# Substitutions in an antibody Fv against a TOBE domain-containing protein

The target is a TOBE domain-containing protein from Streptomyces radicis, possibly one domain of it: MSYGVARTGNGWHITALNGVGVGQLVLDDRIRLRVGSHEIELRPPGAELVEGAVEGAGEGAAVAVELGMAPGLLRRVVAGVRVLDEGVLRVGFADGARLAAPSAAERVAWSLAVRGTAFFAPRPGGGLTVRLLN

The starting heavy and light chains, each numbered sequentially, are: VH: QVQLQESGPGLVKPSETLSLTCTVSGSTLDWYDFHWVRQPPGKGLEGLGVIFDDGDTEYNSALMSRVTISKDNSKSQVSLKMSSLTAADTAVYYCARSLGDGVLRVWGQGTTVTVSS VL: DIQMTQSPSSLSASLGDRVTISCSASQGISNLLNWYQQKPDGTVKLLIYYAKYLQSGVPSRFSGSGSGTDYTLTISSLQPEDIATYYCQQSYEYVVTFGGGTKLEIK

In silico complex, binder last:
């Protein structure tokens, strides 16, 4: 199985990563999160992480996702992924943390590879590139 | 602290429409999906459907002709309407929240609905 | 529709006993299997998510295991506050479905 990628509303529900932990980080000028056979790539700056909001925890302040904090993402379990038509990636984690990565004006700020199924990336300035695989 | 509170009528008549409201405090509705789950007396839990953060819905196939879930982001409220009630719809009704993965991490206390003449 | 079959439907055990509850899905659900506790007053809470992860605030005597279609909830040493009905639930499909429940009583 892998149920995985469905067009909905104003974007996409990506369920192929649900319940899968961030098993590996690859850090250079980018942050690559290996989630099973899938990959989330972040190119700082832009992405933010908000802790808490599950089971009575108050929401924390947004914290920039930079190379120095990226190891804190290791072993977090993905609980939901949304890709919005305006080029925003949203990743929910089972511990209640939420990561949002918007598009950037002049560069590709993130990508999502759903192995064997689809590739997503924002268009600089807004919008979304989607490549569905057969 | 996030809390979900169901409210609605305790007693309704057969053939009428049930309207329930789940009021969310301590959080906005953004990012989250909301489920309605019911439990007839002496029986198990039954999922009725889900409303996603973008407003799209999916319903239990056995009930989809009679069930509508909606939400009002400005009031932090999620609503259930169920038409053509019968005694079989007597149950405790819960709302519950997930992060989009169908794991029901936060539950309301439940509200009892009795369908009787 | 994914059907969830839970056994036993009821169970009596002594304090300190190791208790095991089984849950079976009509198809593979990729570990997207969650366990809930419903207290006698009707209060429901999550215990285990994704087959094996313990929810925050849940005592460590609770654990989950399994894969594919077959899953197990274990209570390593039964306590008086564990009197409840336990439900498994698949989150593989958007509309979630639950097992029939296991009512646990203390002898």
């Amino acid at each position: 199985m892998s149920y995985g990628v469905a067009r909905t509303g104003n974007g996409w529900h990506i369920t192929a990563l649900n319940g899968v932990g961030v098993g590996q980080l690859v850090l250079d000028d980018r942050i690559r999160l290996r989630v099973g056979s899938h990959e989330i790539e972040l190119r700082p700056p832009g992405a933010e992480l908000v802790e808490g909001a599950v089971e009575g925890a108050g929401e924390g302040a947004a914290v920039a996702v930079e190379l120095g904090m990226a190891p804190g993402l290791l072993r977090r379990v993905v609980a939901g992924v949304r890709v919005l038509d305006e080029g925003v990636l949203r990743v929910g984690f089972a511990d209640g943390a939420r990561l949002a990565a918007p598009s950037a004006a002049e560069r590709v700020a993130w990508s999502l590879a759903v192995r064997g199924t689809a590739f997503f990336a924002p268009r600089p300035g807004g919008g979304l590139t989607v490549r569905l695989l057969n | 602290q996030v809390q979900l509170q169901e409210s609605g009528p305790g007693l309704v008549k057969p053939s009428e429409t049930l309207s329930l409201t789940c009021t969310v405090s301590g959080s906005t509705l953004d990012w989250y999906d909301f489920h309605w789950v019911r439990q007839p007396p002496g029986k198990g839990l039954e999922g009725l459907g889900v409303i996603f953060d973008d407003g799209d819905t999916e319903y239990n196939s056995a009930l989809m002709s009679r069930v509508t879930i909606s939400k009002d982001n400005s009031k932090s409220q999620v609503s259930l309407k169920m038409s053509s009630l019968t005694a079989a719809d007597t149950a405790v009704y819960y709302c519950a929240r997930s992060l989009g993965d169908g794991v029901l991490r936060v539950w309301g206390q439940g509200t009892t609905v009795t369908v009787s003449s | 529709d994914i059907q969830m079959t839970q056994s036993p439907s009821s169970l009596s055990a002594s304090l300190g006993d190791r208790v095991t509850i089984s849950c079976s899905a009509s198809q593979g659900i990729s570990n997207l299997l969650n366990w809930y506790q419903q207290k006698p007053d009707g209060t429901v809470k999550l215990l285990i998510y994704y087959a094996k992860y313990l929810q925050s605030g849940v005592p460590s005597r609770f654990s989950g295991s399994g894969s594919g279609t077959d899953y197990t909830l274990t209570i390593s040493s039964l306590q008086p506050e564990d009197i409840a009905t336990y439900y498994c639930q698949q989150s593989y499909e958007y509309v979630v479905t639950f097992g029939g429940g296991t009512k646990l009583e203390i002898k």

All structures and binding effects here are model predictions, and experiments might show otherwise.

## Heavy G100R, light Y49W and light Y92Q

Heavy G100 grazes target N18, A79 and R82, while light Y49 rests on target A94 and light Y92 on target Y3. Compared with the starting design, these substitutions produce much looser predicted binding.

Light W49 adds target V77, but light Q92 loses Y3. Heavy R100 lies against target G80, R82 and R90, bringing positive charges together. Repulsion is a plausible cause, though the lost aromatic contact may also matter. The starting design remains the current lead.

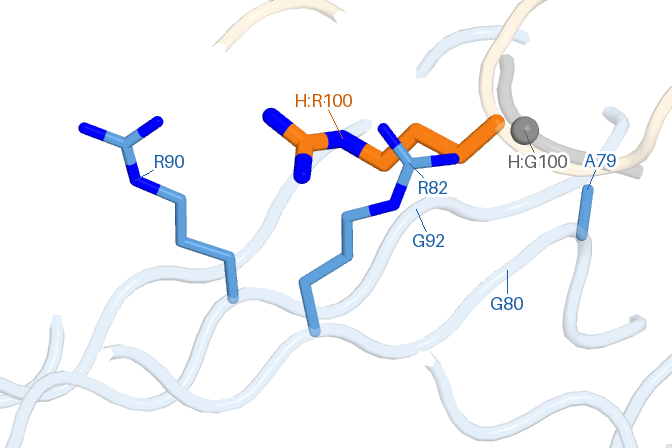
Heavy G100R near target G80, R82 and R90, with the old side chain gray, the new one orange and target residues blue. Throughout, dashed lines are the polar contacts of just the one model drawn; the text counts only contacts that most of the models share.

## Heavy F52Q

Heavy F52 sits against target H13. Versus the current lead, the glutamine design is predicted to bind about equally well.

Q52 hydrogen-bonds to target H13 and R82, so polar contacts can apparently stand in for ring packing here. The substitution is not kept.

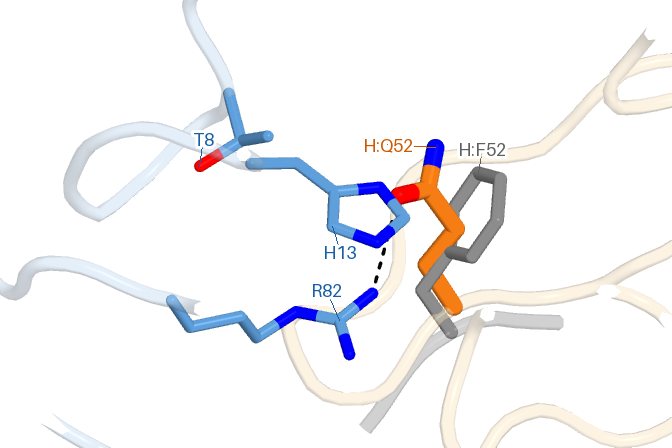
Heavy F52Q with target T8, H13 and R82.

## Heavy D54S

Heavy D54 skims target T8, G9, N10 and H13. The model rates the serine design an improvement on the current lead.

S54 only brushes target T8 and N10. Elsewhere, heavy D30 gains a salt bridge to target R90, and the heavy W31 backbone hydrogen-bonds to target R82, although a few other contacts disappear. Removing a carboxylate with no charged partner may lower the cost of shedding water and let the loops settle. This design becomes the current lead.

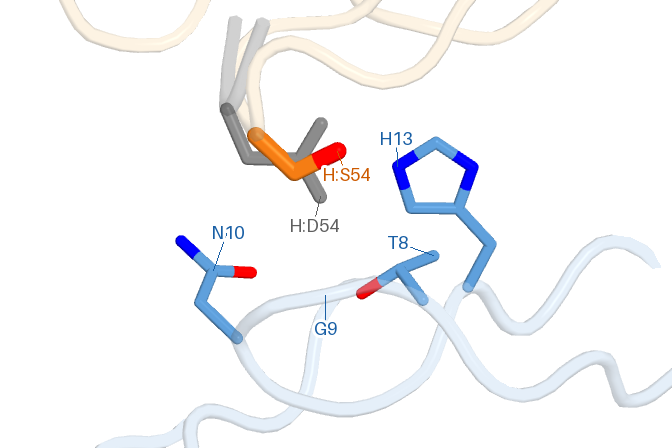
Heavy D54S beside target T8, G9, N10 and H13.

## Heavy D30L and light L32M

Heavy D30 pairs with target R90, and light L32 leans on target N18. Incorporating both substitutions is expected to reduce affinity.

Heavy L30 has no lasting contact with the target, and light M32 only grazes N18. Either loss could be responsible, and neither substitution is carried forward.

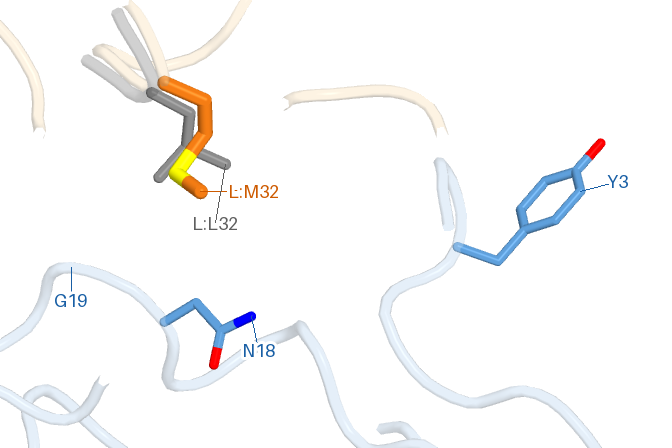
Light L32M near target Y3, N18 and G19.

## Heavy F52D, L99I and L104P

Heavy F52 meets target H13. Heavy L99 touches target R98 and hydrogen-bonds through its backbone to target R82, while heavy L104 makes no persistent contact. Compared with the current lead, this design gives looser modelled binding.

I99 contacts target A79, G92 and R98, but D52 hardly reaches H13, and P104 stays off the target. The heavy D30 salt bridge and heavy W31 backbone bond both disappear. Lost packing at 52 or a CDR-H3 reshaped by proline could explain this, and all three are dropped.

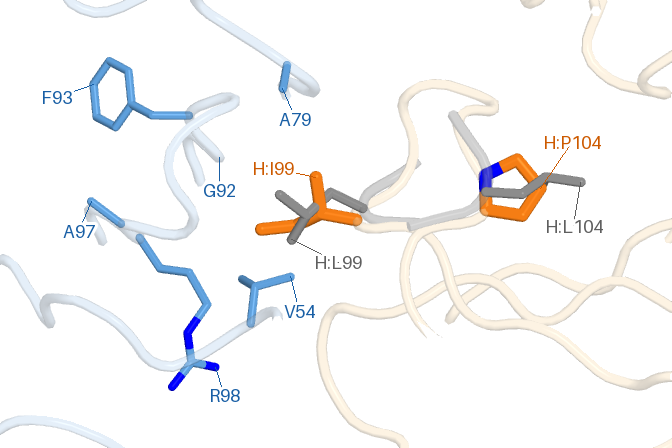
Heavy L99I and L104P with target V54, A79, G92 and R98.

## Heavy D30I, light Y92F and light Y94M

Heavy D30 forms its salt bridge with target R90, light Y92 lies on target Y3, and light Y94 on target M1. Versus the current lead, this design is computed to bind about as well.

Heavy I30 only brushes R90, light F92 preserves the Y3 contact, and light M94 moves to target H13 and T15. The salt bridge is therefore either dispensable or compensated, perhaps by a new backbone hydrogen bond between heavy D101 and target A79. The current lead stands.

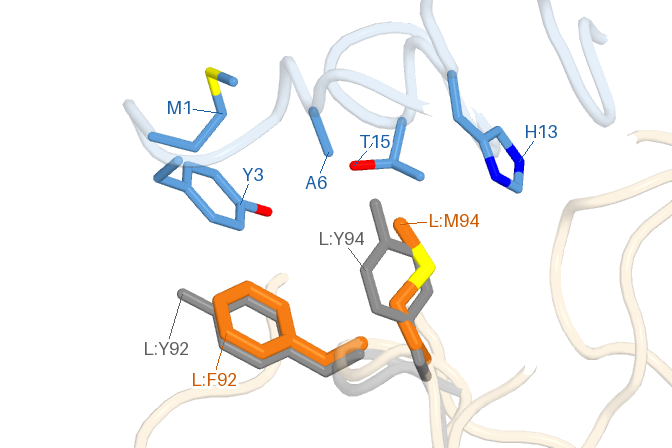
Light Y94M and Y92F among target M1, Y3, H13 and T15.

## Heavy D101S and light S30R

Heavy D101 rests against target A79, while light S30 has no regular partner. The pair is a predicted improvement on the current lead.

Heavy S101 keeps the A79 contact, and light R30 reaches target Y3. Heavy Y32 also gains a hydrogen bond to target E59. Arginine's long chain and flat charged group suit an aromatic neighbor, while serine may be easier than aspartate to bury against alanine. Either could help, and both enter the current lead.

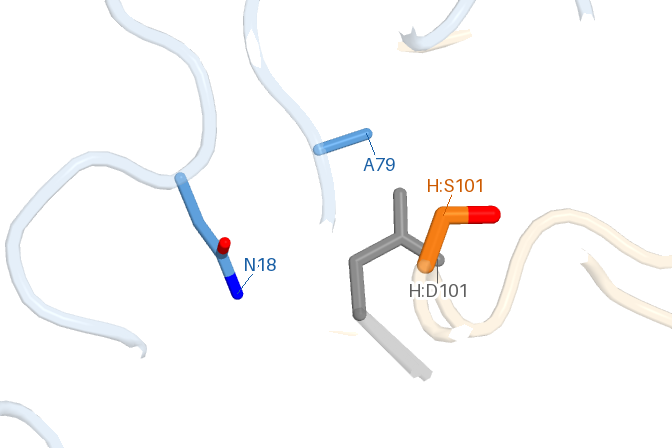
Heavy D101S next to target N18 and A79.

## Heavy D53T, heavy D56W and light Y50F

Heavy D53 makes salt bridges with target R82 and R90, and heavy D56 hydrogen-bonds to the target G9 backbone. Light Y50 covers target G19, V77, A79 and A94. Incorporating these substitutions is predicted to reduce affinity sharply.

Heavy T53 offers only a hydrogen bond to R82, and heavy W56 trades the G9 bond for packing against target T8. Light F50 keeps its neighbors, but heavy R105 and light Y49 lose target D95. Giving up charge pairing is a likely contributor, though not an isolated one. None is kept.

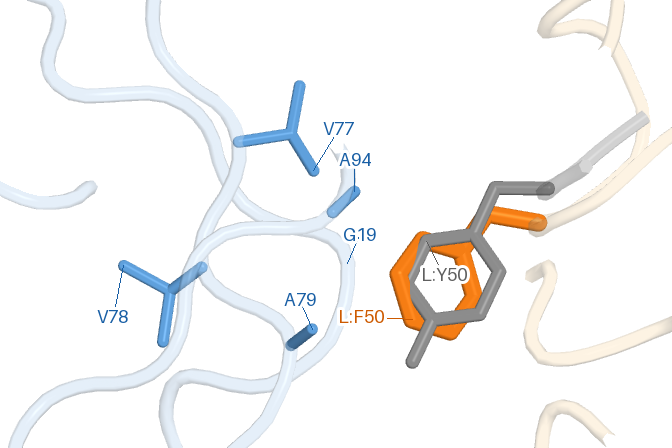
Light Y50F against target G19, V77, A79 and A94.

## Heavy W31N, light Y50E and light E93I

Heavy W31 lies across target R90, R98, L99 and A100. Light Y50 occupies the patch around target V77, and light E93 has no stable contact. Compared with the current lead, the design produces far looser predicted binding.

The model cannot place it reliably, so its contacts cannot be read. Replacing two large aromatics with smaller polar residues probably removes much of the buried surface. The design is set aside.

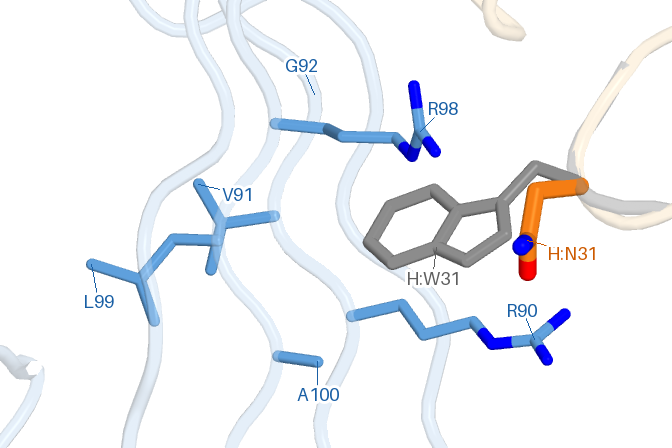
Heavy W31N, laid onto the earlier design's pose, with target R90, R98, L99 and A100.

## Heavy D33E, heavy F52G and light Y50F

Heavy D33 pairs with target R82, heavy F52 touches target H13, and light Y50 covers the target V77 patch. Versus the current lead, this design is predicted to bind far worse.

Heavy E33 keeps the charge but loses the salt bridge, suggesting that side-chain length matters. Heavy G52 leaves H13, and heavy D56 loses its bond to target G9. Light F50 gives up target A94, and the target D95 contacts vanish again. The blame cannot be divided, and nothing is retained.

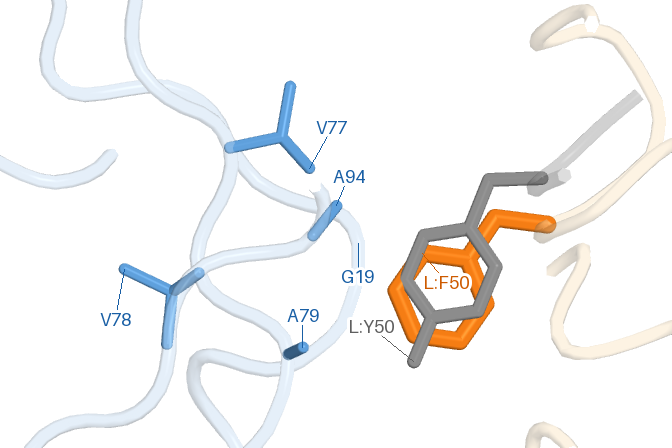
Light Y50F with target G19, V77, A79 and A94.

## Light A51N

Light A51 makes no sustained contact with the target. The model finds essentially no change from the current lead.

N51 is likewise out of contact, which probably explains the indifference. Alanine stays.

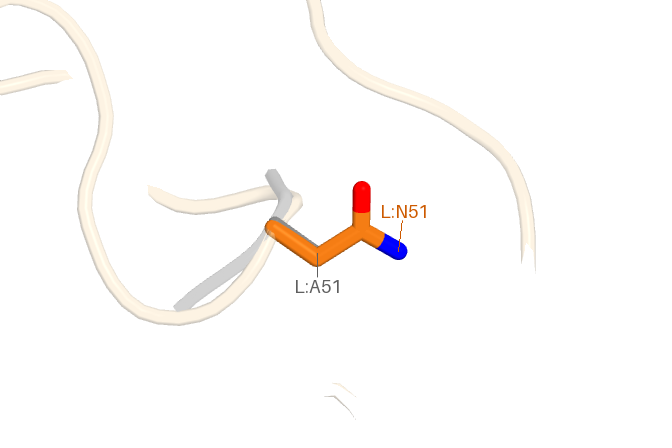
Light A51N, with no target residue close enough to draw.

## Heavy F52Q and light L32H

Heavy F52 lies against target H13, and light L32 against target N18. Incorporating the pair is expected to leave affinity about the same.

Heavy Q52 again hydrogen-bonds to H13, and light H32 maintains the N18 contact. Each keeps its partner through different chemistry, which may be all these sites need. The current lead is unchanged.

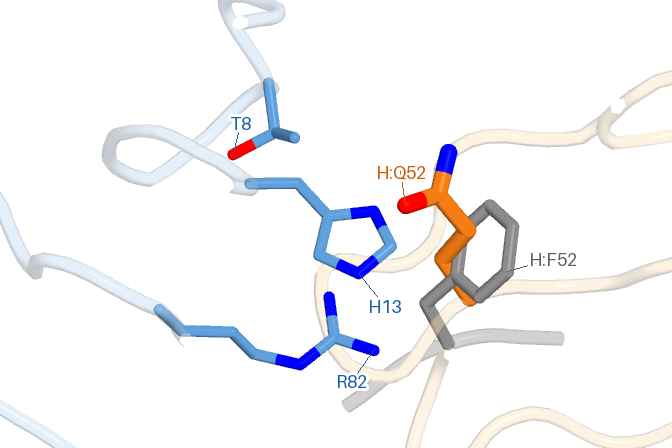
Heavy F52Q beside target T8, H13 and R82.

## Heavy W31Y

Heavy W31 spans target R90, R98, L99 and A100. Compared with the current lead, tyrosine produces much looser computed binding.

No dependable placement emerges for this design. With only one substitution, the effect belongs to position 31, where aromatic character alone seems insufficient. The broader indole is probably needed to cover the arginine side chains and the nonpolar surface beside them. Tryptophan stays.

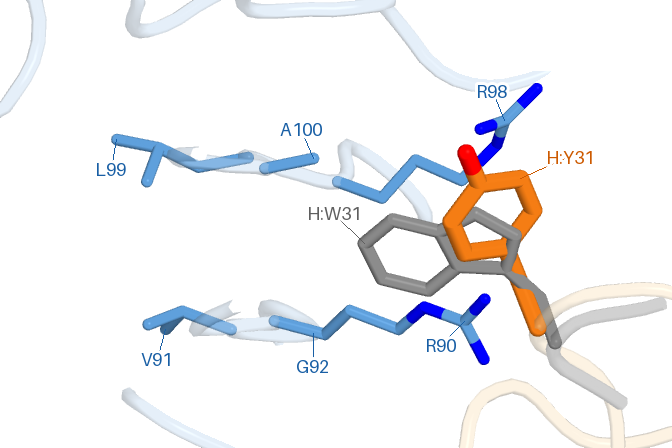
Heavy W31Y with target R90, V91, R98, L99 and A100.

## Heavy D53E, heavy L99F and light S56G

Heavy D53 bridges target R82 and R90, heavy L99 contacts target G92, G96 and R98, and light S56 skims target V54 and E55. Versus the current lead, the design is modelled to bind worse.

Heavy E53 holds R82 but loses R90, as does heavy D30. Heavy F99 only grazes G92, and light G56 remains marginal. The longer acid and bulkier ring may both fit poorly on this strand surface. All three are discarded.

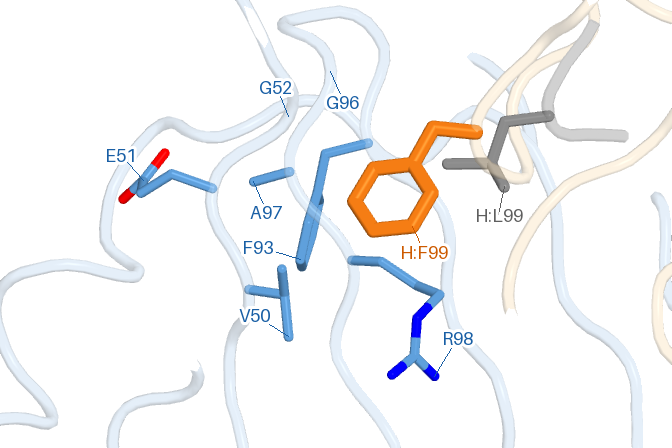
Heavy L99F near target F93, G96, A97 and R98.

## Heavy L99P, heavy R105N and light Y50I

Heavy L99 meets target G92, G96 and R98. Heavy R105 hydrogen-bonds to the target A94 backbone and touches target D95, and light Y50 covers the target V77 patch. This design is a predicted regression from the current lead.

Heavy P99 shifts to target A79, F93 and A94, and heavy N105 keeps the backbone bond but not D95. Light I50 retains only target G19. The lost coverage of R98 and V77 plausibly contributes, and none of the three is kept.

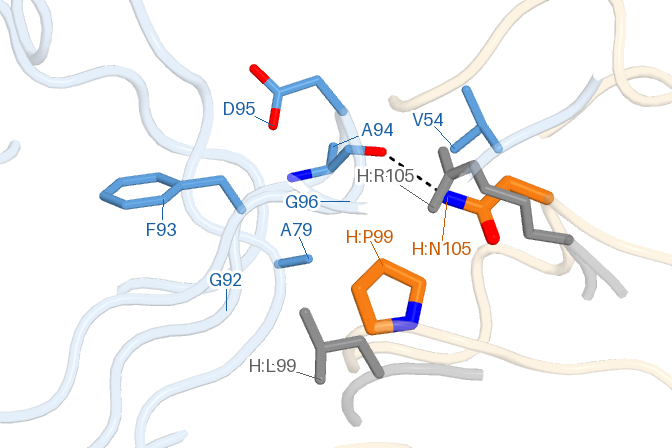
Heavy L99P and R105N with target A79, F93, A94 and D95.

## Light Y50W

Light Y50 sits on target G19, V77, A79 and A94. Incorporating tryptophan is predicted to reduce affinity greatly.

W50 keeps those neighbors and adds target V78, yet heavy R105 and light Y49 lose target D95, and light Y94 loses a hydrogen bond to target H13. The larger ring may displace the surrounding interface. The phenylalanine and isoleucine designs also lose D95, so tyrosine's shape and hydroxyl may both matter. Tyrosine stays.

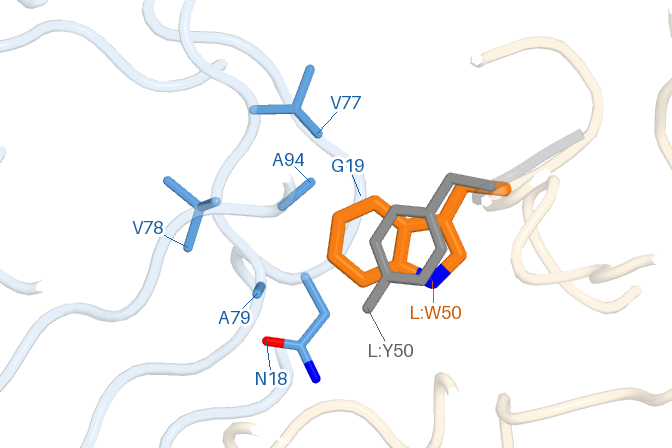
Light Y50W against target G19, V77, V78, A79 and A94.

## Heavy E58Y, heavy S101D and light V95P

Heavy S101 touches target A79, while neither heavy E58 nor light V95 has a consistent contact. Compared with the current lead, these substitutions produce tighter predicted binding.

Heavy Y58 reaches target M1, offering a ring to the methionine. The restored heavy D101 still meets A79, and the heavy G100 backbone hydrogen-bonds to target H13. Light P95 stays off the target but may stiffen CDR-L3. No substitution can take sole credit, although the return to aspartate suggests that light R30 mattered more than heavy S101 earlier. All three are carried forward.

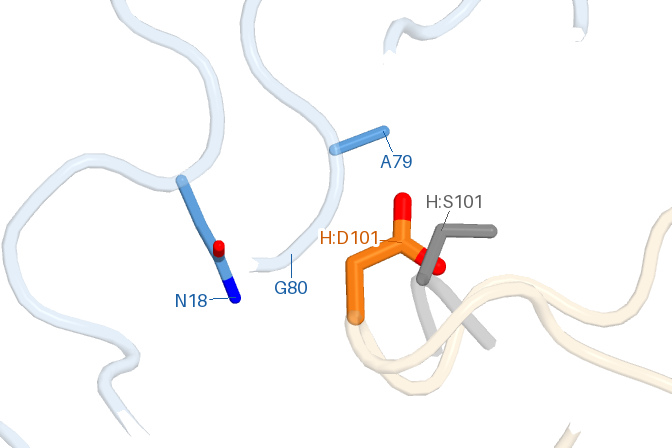
Heavy S101D beside target N18, A79 and G80.

## The best design and what the target wants

That design is the best overall, with a confidently modelled interface and far better predicted binding than the start. It carries heavy D54S and E58Y with light S30R and V95P: VH: QVQLQESGPGLVKPSETLSLTCTVSGSTLDWYDFHWVRQPPGKGLEGLGVIFDSGDTYYNSALMSRVTISKDNSKSQVSLKMSSLTAADTAVYYCARSLGDGVLRVWGQGTTVTVSS VL: DIQMTQSPSSLSASLGDRVTISCSASQGIRNLLNWYQQKPDGTVKLLIYYAKYLQSGVPSRFSGSGSGTDYTLTISSLQPEDIATYYCQQSYEYPVTFGGGTKLEIK

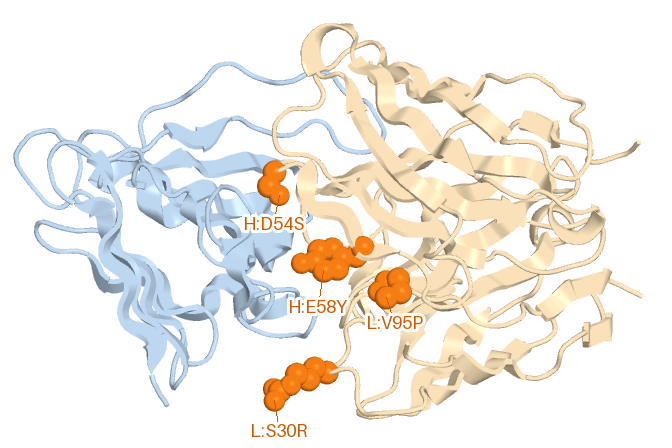
The whole final complex, with the target pale blue, the binder pale orange and side chains that differ from the start as orange spheres.

The predictions favor two specific aromatics: heavy W31 across target R90, V91, R98 and L99, and light Y50 over target G19, V77 and A79. Even an aromatic replacement at either position is very costly in the model.

They also favor short acids at heavy 33 and 53, facing target R82 and R90, along with heavy D56 at the target G9 backbone and heavy L99 against target G92 and R98. This evidence comes from combined substitutions and is less certain. Heavy 52 accepts phenylalanine or glutamine against target H13, and heavy 54 prefers serine to aspartate. Near the target's N-terminus, light R30 on Y3 and heavy Y58 on M1 accompany predicted gains, as does light P95 away from the contact surface.

The predictions argue against placing positive charge beside the target's arginines, as at heavy 100, and against lengthening or neutralizing the acids at heavy 33 and 53. They also warn against adding bulk at light 50, where a larger ring touches more of the target and is still computed to bind much worse.